# Tuning a nanobody against a MurT C-terminal domain

The starting design was a 126-residue nanobody aimed at the MurT C-terminal domain-containing protein of *Kibdelosporangium phytohabitans*, annotated as a lipid II isoglutaminyl synthase subunit. All structures and outcomes below are model predictions, untested by experiment.

Target sequence: MGCPPDPAADRIGTIAHVAGRYAIHQYGERSARLIPAKNPASWTEAIELARAEREPVVLAVNSRQADGNDMSWLWDVEFERLAGGNVTVTGERATPLAVRLRYANVRFRAEPDPVLAITNSGPGRPNVLADYTAFQSIRARGRNGAQ

Starting nanobody: EVQLVESGGGLVQAGDSLRLSCTASGRTSIFYDMAWFRQAPGKEREFVSVIDTLLGGTDYADSVRGRFSISADSAKNTVYLQMNSLKPEDTAVYYCAVPTWVYYNLREHLRDPEHWGQGTQVTVSS

Predicted structure:
Amino acid sequence: MGCPPDPAADRIGTIAHVAGRYAIHQYGERSARLIPAKNPASWTEAIELARAEREPVVLAVNSRQADGNDMSWLWDVEFERLAGGNVTVTGERATPLAVRLRYANVRFRAEPDPVLAITNSGPGRPNVLADYTAFQSIRARGRNGAQ
Amino acid sequence: EVQLVESGGGLVQAGDSLRLSCTASGRTSIFYDMAWFRQAPGKEREFVSVIDTLLGGTDYADSVRGRFSISADSAKNTVYLQMNSLKPEDTAVYYCAVPTWVYYNLREHLRDPEHWGQGTQVTVSS
Repeated sequence: MGCPPDPAADRIGTIAHVAGRYAIHQYGERSARLIPAKNPASWTEAIELARAEREPVVLAVNSRQADGNDMSWLWDVEFERLAGGNVTVTGERATPLAVRLRYANVRFRAEPDPVLAITNSGPGRPNVLADYTAFQSIRARGRNGAQ
Repeated sequence: EVQLVESGGGLVQAGDSLRLSCTASGRTSIFYDMAWFRQAPGKEREFVSVIDTLLGGTDYADSVRGRFSISADSAKNTVYLQMNSLKPEDTAVYYCAVPTWVYYNLREHLRDPEHWGQGTQVTVSS
């Protein structure tokens, strides 16, 4: 049984198009592509984009609202696709994410400061997959630029 | 940056118990895996015990299994090593360590600990 050809082939072409829509930001001497995601489907799509590029991945979750802040959506995201990758977990809600990744058999490093997570991610240009709150915070700390 | 501080070491007699603690400080993050190592005079540092502070899993070196017990208080970023039925062979400097990578296999994380404490001396006399 093979992988369904439509999703895999279509995603390679879609990834190149979608990647061009996300701005690259500067953090010191490092560049990072910031990819906001707002629901499990968009998180899974962002993971596929990051996986296809074979670059470092920074996962950032900041949703800190105590009342009604439900982290169960993490279990609807296919984090397993990041297995074997260069993954760093950051953000104020990094602990629920760490639990999810442990069950997904995805190794990771934890770095509480998202800018350090970017600058210390190793060779390459990291893709930063972030919820809305984390995206806004991380973007505010960088410079917008394609360099 | 990250500082690990061990305490609770001392001089005891064979058969006694001792409780070590290790507190992590100097960062705003939570540590997910924490381990104890020890180094006896003239020997290489060896693994003693590890705990997964997220899910509570533990592992031990064969030489201490059944006598030592590791536990954690995640709210205080503190890990404990309860050492019972101590033997002269347990004499060593005990170090707390935090690994570089968090893995699903608890022992794999211990190949390259990123941060070490200064150590606390445990001496067990006969």

Numbering runs sequentially along each chain, without an antibody scheme. Mutations always refer to the binder.

The nanobody sat across a target helix and the loop after it. In CDR1, Y32 hydrogen-bonded to target T95 and lay against A98, F108 and A110. Binder D33 and D52 formed salt bridges with target R102, while CDR2's L54 and L55 covered the helix. CDR3 followed target residues 105–109, with binder V102 and target F108 joined by a backbone hydrogen bond.

## The CDR1 edge and the helix face

In trial 1, the T28G/I30L variant was predicted to bind better. Position 28 only grazed target P112 before and after, but L30 rested against target A110 and P112, where isoleucine had made no lasting contact. Leucine branches farther from the backbone and may reach this nonpolar patch more easily, though the two mutations were not separated. This variant became the current lead.

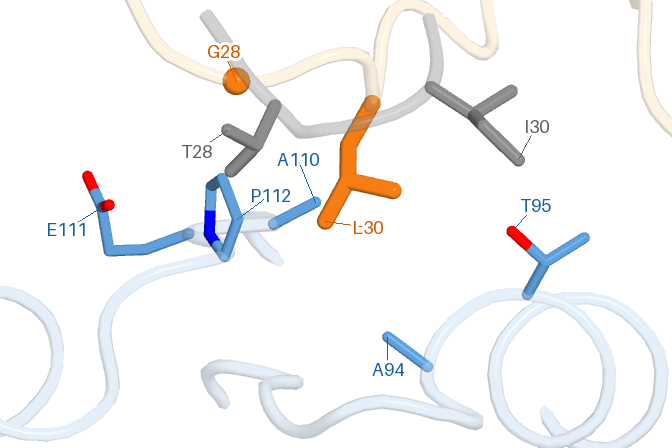
I30L and T28G near target A94, T95 and A110–P112, with old side chains gray, new ones orange and target residues blue. Here and below, any dashes link polar atoms that lie close in one sampled model; the discussion ignores those that don't recur across predictions.

Under L55N, in trial 2, predicted binding was worse. Leucine had lain against target R102 and Y103, whereas asparagine merely brushed R102. An arginine's hydrocarbon stem and a tyrosine ring probably suit a nonpolar partner better than a small amide.

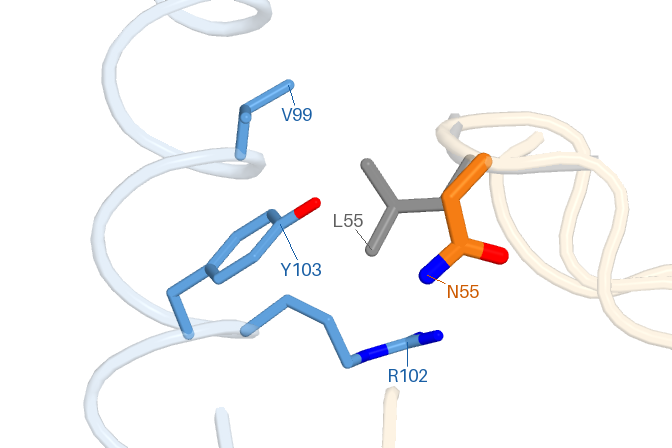
L55N beside target V99, R102 and Y103.

Applied to the current lead in trial 3, L55W/W101E strongly disfavored predicted binding. The model could not place the variant reliably. Previously, L55 had met the helix and W101 had spread over target N86 and R107–R109. Tryptophan may be too bulky at 55, and glutamate lacks the broad ring at 101, but either could be responsible.

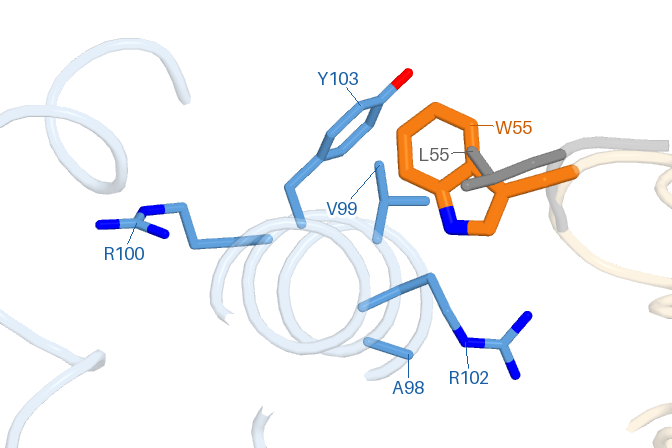
L55W laid onto the earlier pose, near target A98–R100, R102 and Y103.

Under S29R/L55Q, in trial 4, the modelled interface became weaker. Arginine at 29 skimmed target P112 just as serine had. Glutamine at 55, like asparagine, gave up the packing against target R102 and Y103, making it the likelier cause.

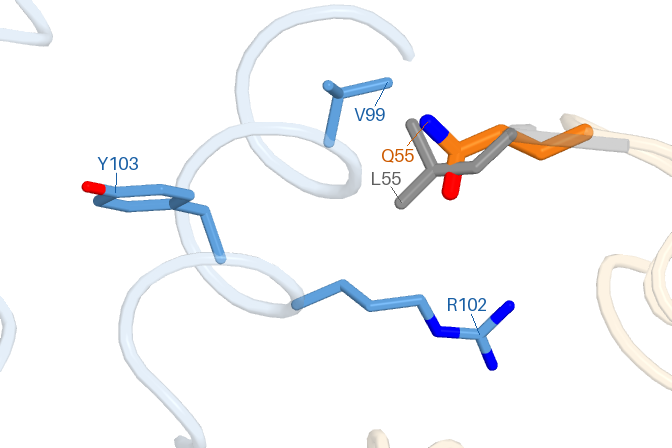
L55Q beside target V99, R102 and Y103.

## CDR3 and its neighboring loops

Predicted binding improved after Y104G/P113I in trial 5. Binder Y104 had leaned on target N105, while glycine hardly reached N105 or R102. Position 113 made no persistent contact with either side chain. Elsewhere, binder R27 gained a hydrogen bond to the target's A110 backbone. The loops may have resettled, but the local contacts do not explain the gain. Both mutations joined the current lead.

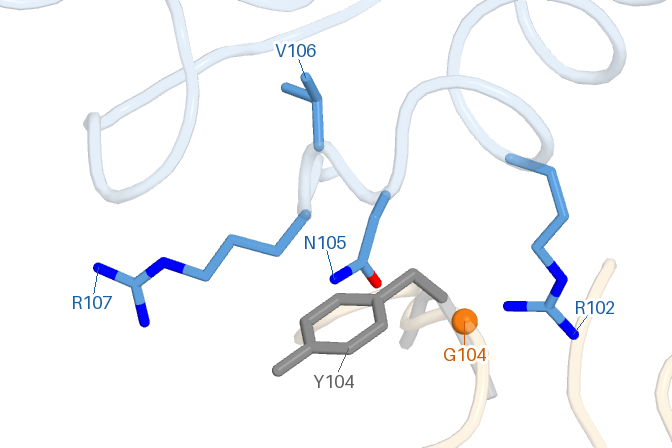
Y104G near target R102 and N105–R107.

Trial 6 examined L55Q alone, and predicted binding was greatly diminished. Where leucine had packed against target R102 and Y103, the variant had no dependable placement. In this background, one polar replacement was enough to unsettle the modelled complex.

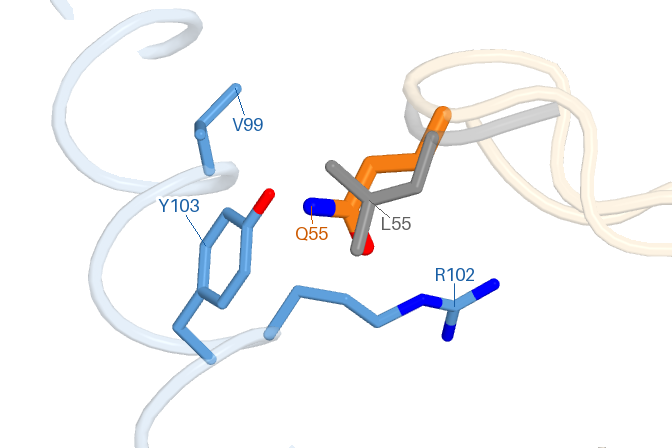
L55Q laid onto the earlier pose, near target V99, R102 and Y103.

In trial 7, the L54Q/L55F variant was predicted to bind far worse. Its position on the target was uncertain. L54 had covered target A98 and V99, small nonpolar residues that offer glutamine no polar side-chain partner. Phenylalanine kept position 55 hydrophobic but enlarged it, so polarity, shape or both may have mattered.

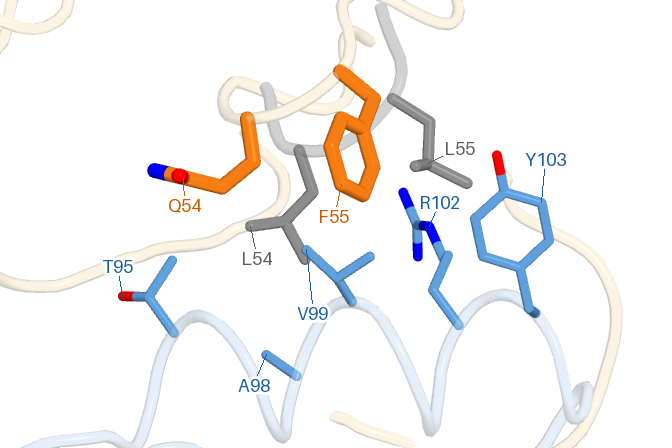
L55F and L54Q laid onto the earlier pose, near target T95, A98, V99, R102 and Y103.

Under L30I/Y103R, in trial 8, computed binding was worse. L30 by now touched target A94 and A110–P112, of which isoleucine kept only A110 and P112. Binder Y103 had lain against target R107 and made a backbone hydrogen bond to R102. Its replacement only grazed target Y103 and N105, perhaps repelled by the nearby arginines. Binder R27 and T100 also lost contacts, although L55 gained target V99.

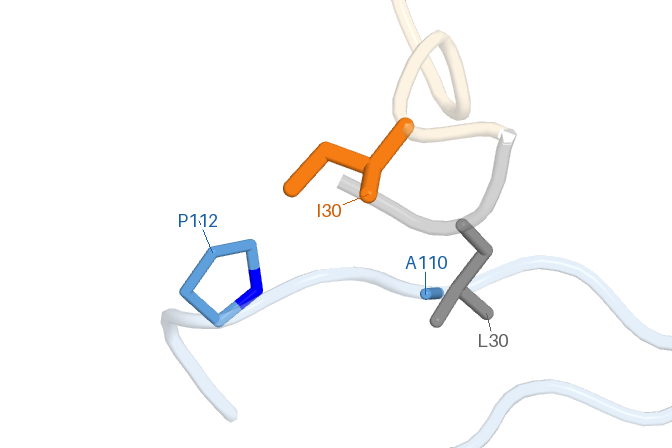
L30I near target A110 and P112, with the old binder laid onto the new pose.

Applied to the current lead in trial 9, R27S/L30F was roughly neutral for predicted binding. Phenylalanine kept leucine's contacts with target A94 and A110–P112, suggesting room for a ring. Serine lost R27's hold on A110 and P112, and binder W101 left target N86. These losses were either cheap or offset, and the current lead stayed.

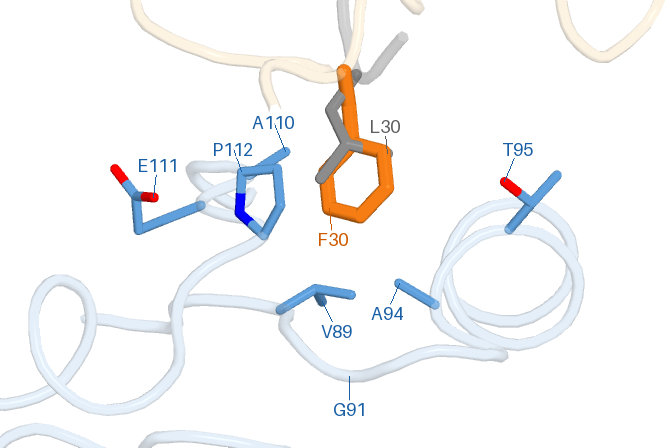
L30F near target V89, G91, A94, T95 and A110–P112.

Under L54Q/Y103D, in trial 10, the predicted interface became much weaker. No convincing complex emerged. The mutations removed the leucine over target A98 and V99 and the ring against target R107. Aspartate might seem a natural partner for arginine, but any attraction failed to rescue this pair.

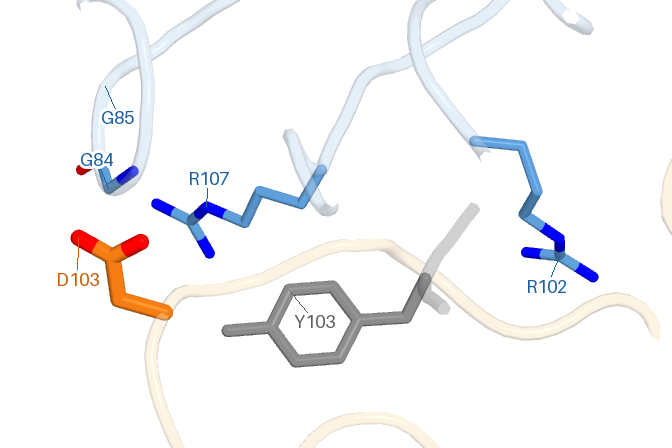
Y103D laid onto the earlier pose, near target G84, G85, R102 and R107.

## Between the helix and the target loop

Predicted binding fell sharply after G28A/Y32D in trial 11. The model found no trustworthy arrangement. G28 had made no regular contact, whereas Y32 had hydrogen-bonded to target T95 and nestled among T95, A98, F108 and A110. A short, charged side chain in that largely nonpolar site is the likelier culprit, though alanine could also have restricted the loop.

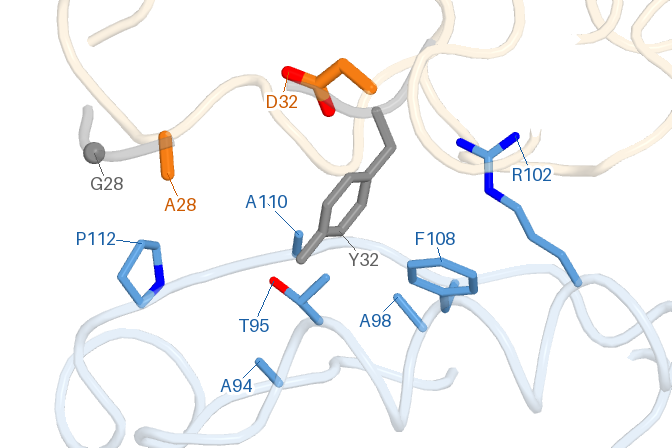
Y32D and G28A near target A94, T95, A98, R102, F108, A110 and P112.

Trial 12 examined R27M/L55K, which greatly diminished predicted binding. Again, the placement was unreliable. R27 had contacted target A110 and P112, but trial 9 had tolerated its loss. Suspicion therefore falls on lysine, which replaced leucine's packing surface with a positive charge beside target R102.

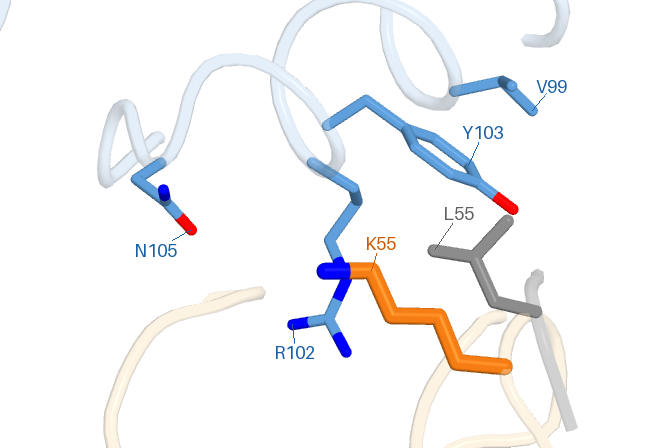
L55K near target V99, R102, Y103 and N105.

## Polar positions along the site

In trial 13, the T100K variant was predicted to bind about as well as the current lead. Lysine lay against target R109 as threonine had, perhaps keeping its charged tip in solvent. Binder R27 lost its contacts with target A110 and P112, again with little apparent cost. The mutation was not kept.

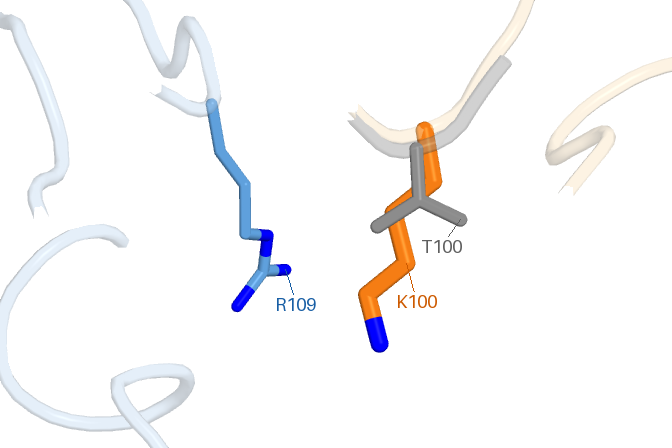
T100K beside target R109.

Under N105D, in trial 14, predicted binding was essentially unaffected. Both side chains only skimmed the target's own N105, which suggests a peripheral position. Binder G104 gained a backbone hydrogen bond to that residue, but the current lead stood.

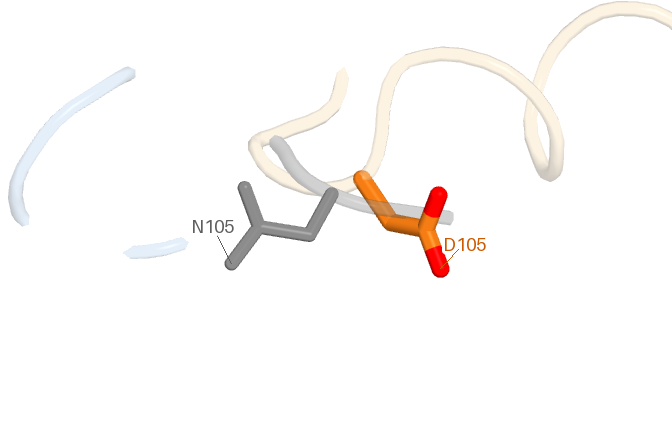
N105D, with no target residue close enough to be drawn.

Applied to the current lead in trial 15, D33Q strongly favored predicted binding. This came despite losing a salt bridge, as glutamine scarcely reached target R102. Binder D52 lost its packing against R102 but kept its salt bridge, and binder Y103 lost its backbone hydrogen bond to R102. Meanwhile, Y32 gained a hydrogen bond to the target's T95 backbone, and L55 gained V99. Possibly a second acid cost more to shield from water than it repaid, and removing it let the loops settle. D33Q was kept.

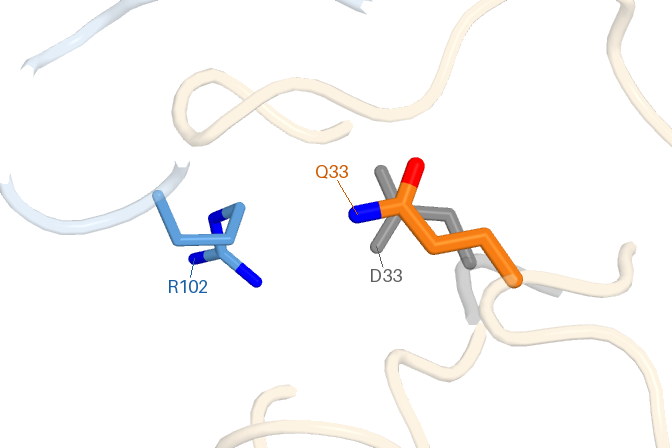
D33Q beside target R102.

## The resulting complex

The best design overall combined T28G, I30L, D33Q, Y104G and P113I. It was predicted to bind far better than the start, with a confidently modelled interface in which R27 also formed a salt bridge with target E111.

Final nanobody: EVQLVESGGGLVQAGDSLRLSCTASGRGSLFYQMAWFRQAPGKEREFVSVIDTLLGGTDYADSVRGRFSISADSAKNTVYLQMNSLKPEDTAVYYCAVPTWVYGNLREHLRDIEHWGQGTQVTVSS

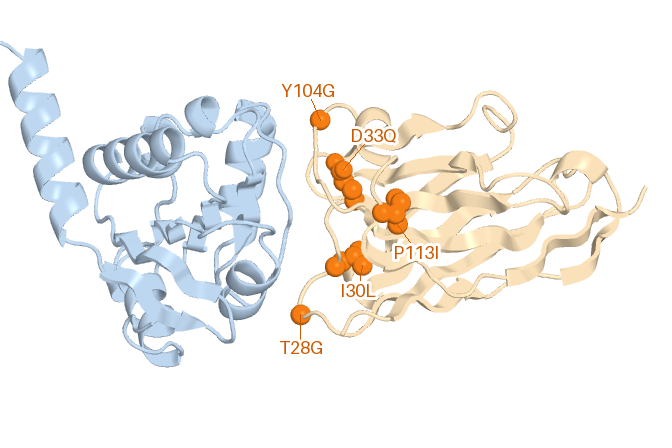
The whole final complex, with the target pale blue, the binder pale orange and side chains that differ from the start as orange spheres.

## What this target wants

The predictions favor nonpolar coverage of the helix, with leucines at binder positions 54 and 55. The evidence is firmest at 55, where amides alone lowered predicted binding. Variants with rings or lysine there, or glutamine at 54, also fared badly, although each carried a second mutation.

They also favor keeping binder Y32 between helix and loop, W101 and Y103 along the loop, and the V102 backbone bond to target F108. Charged replacements for these aromatics are best avoided, though all were tried in pairs.

At target R102, the predictions favor one acidic partner, D52, with neutral glutamine at 33. Position 30 appears to accept leucine or phenylalanine, while 27, 100 and 105 tolerated some change. Extra salt bridges or hydrogen bonds were no guarantee of stronger predicted binding.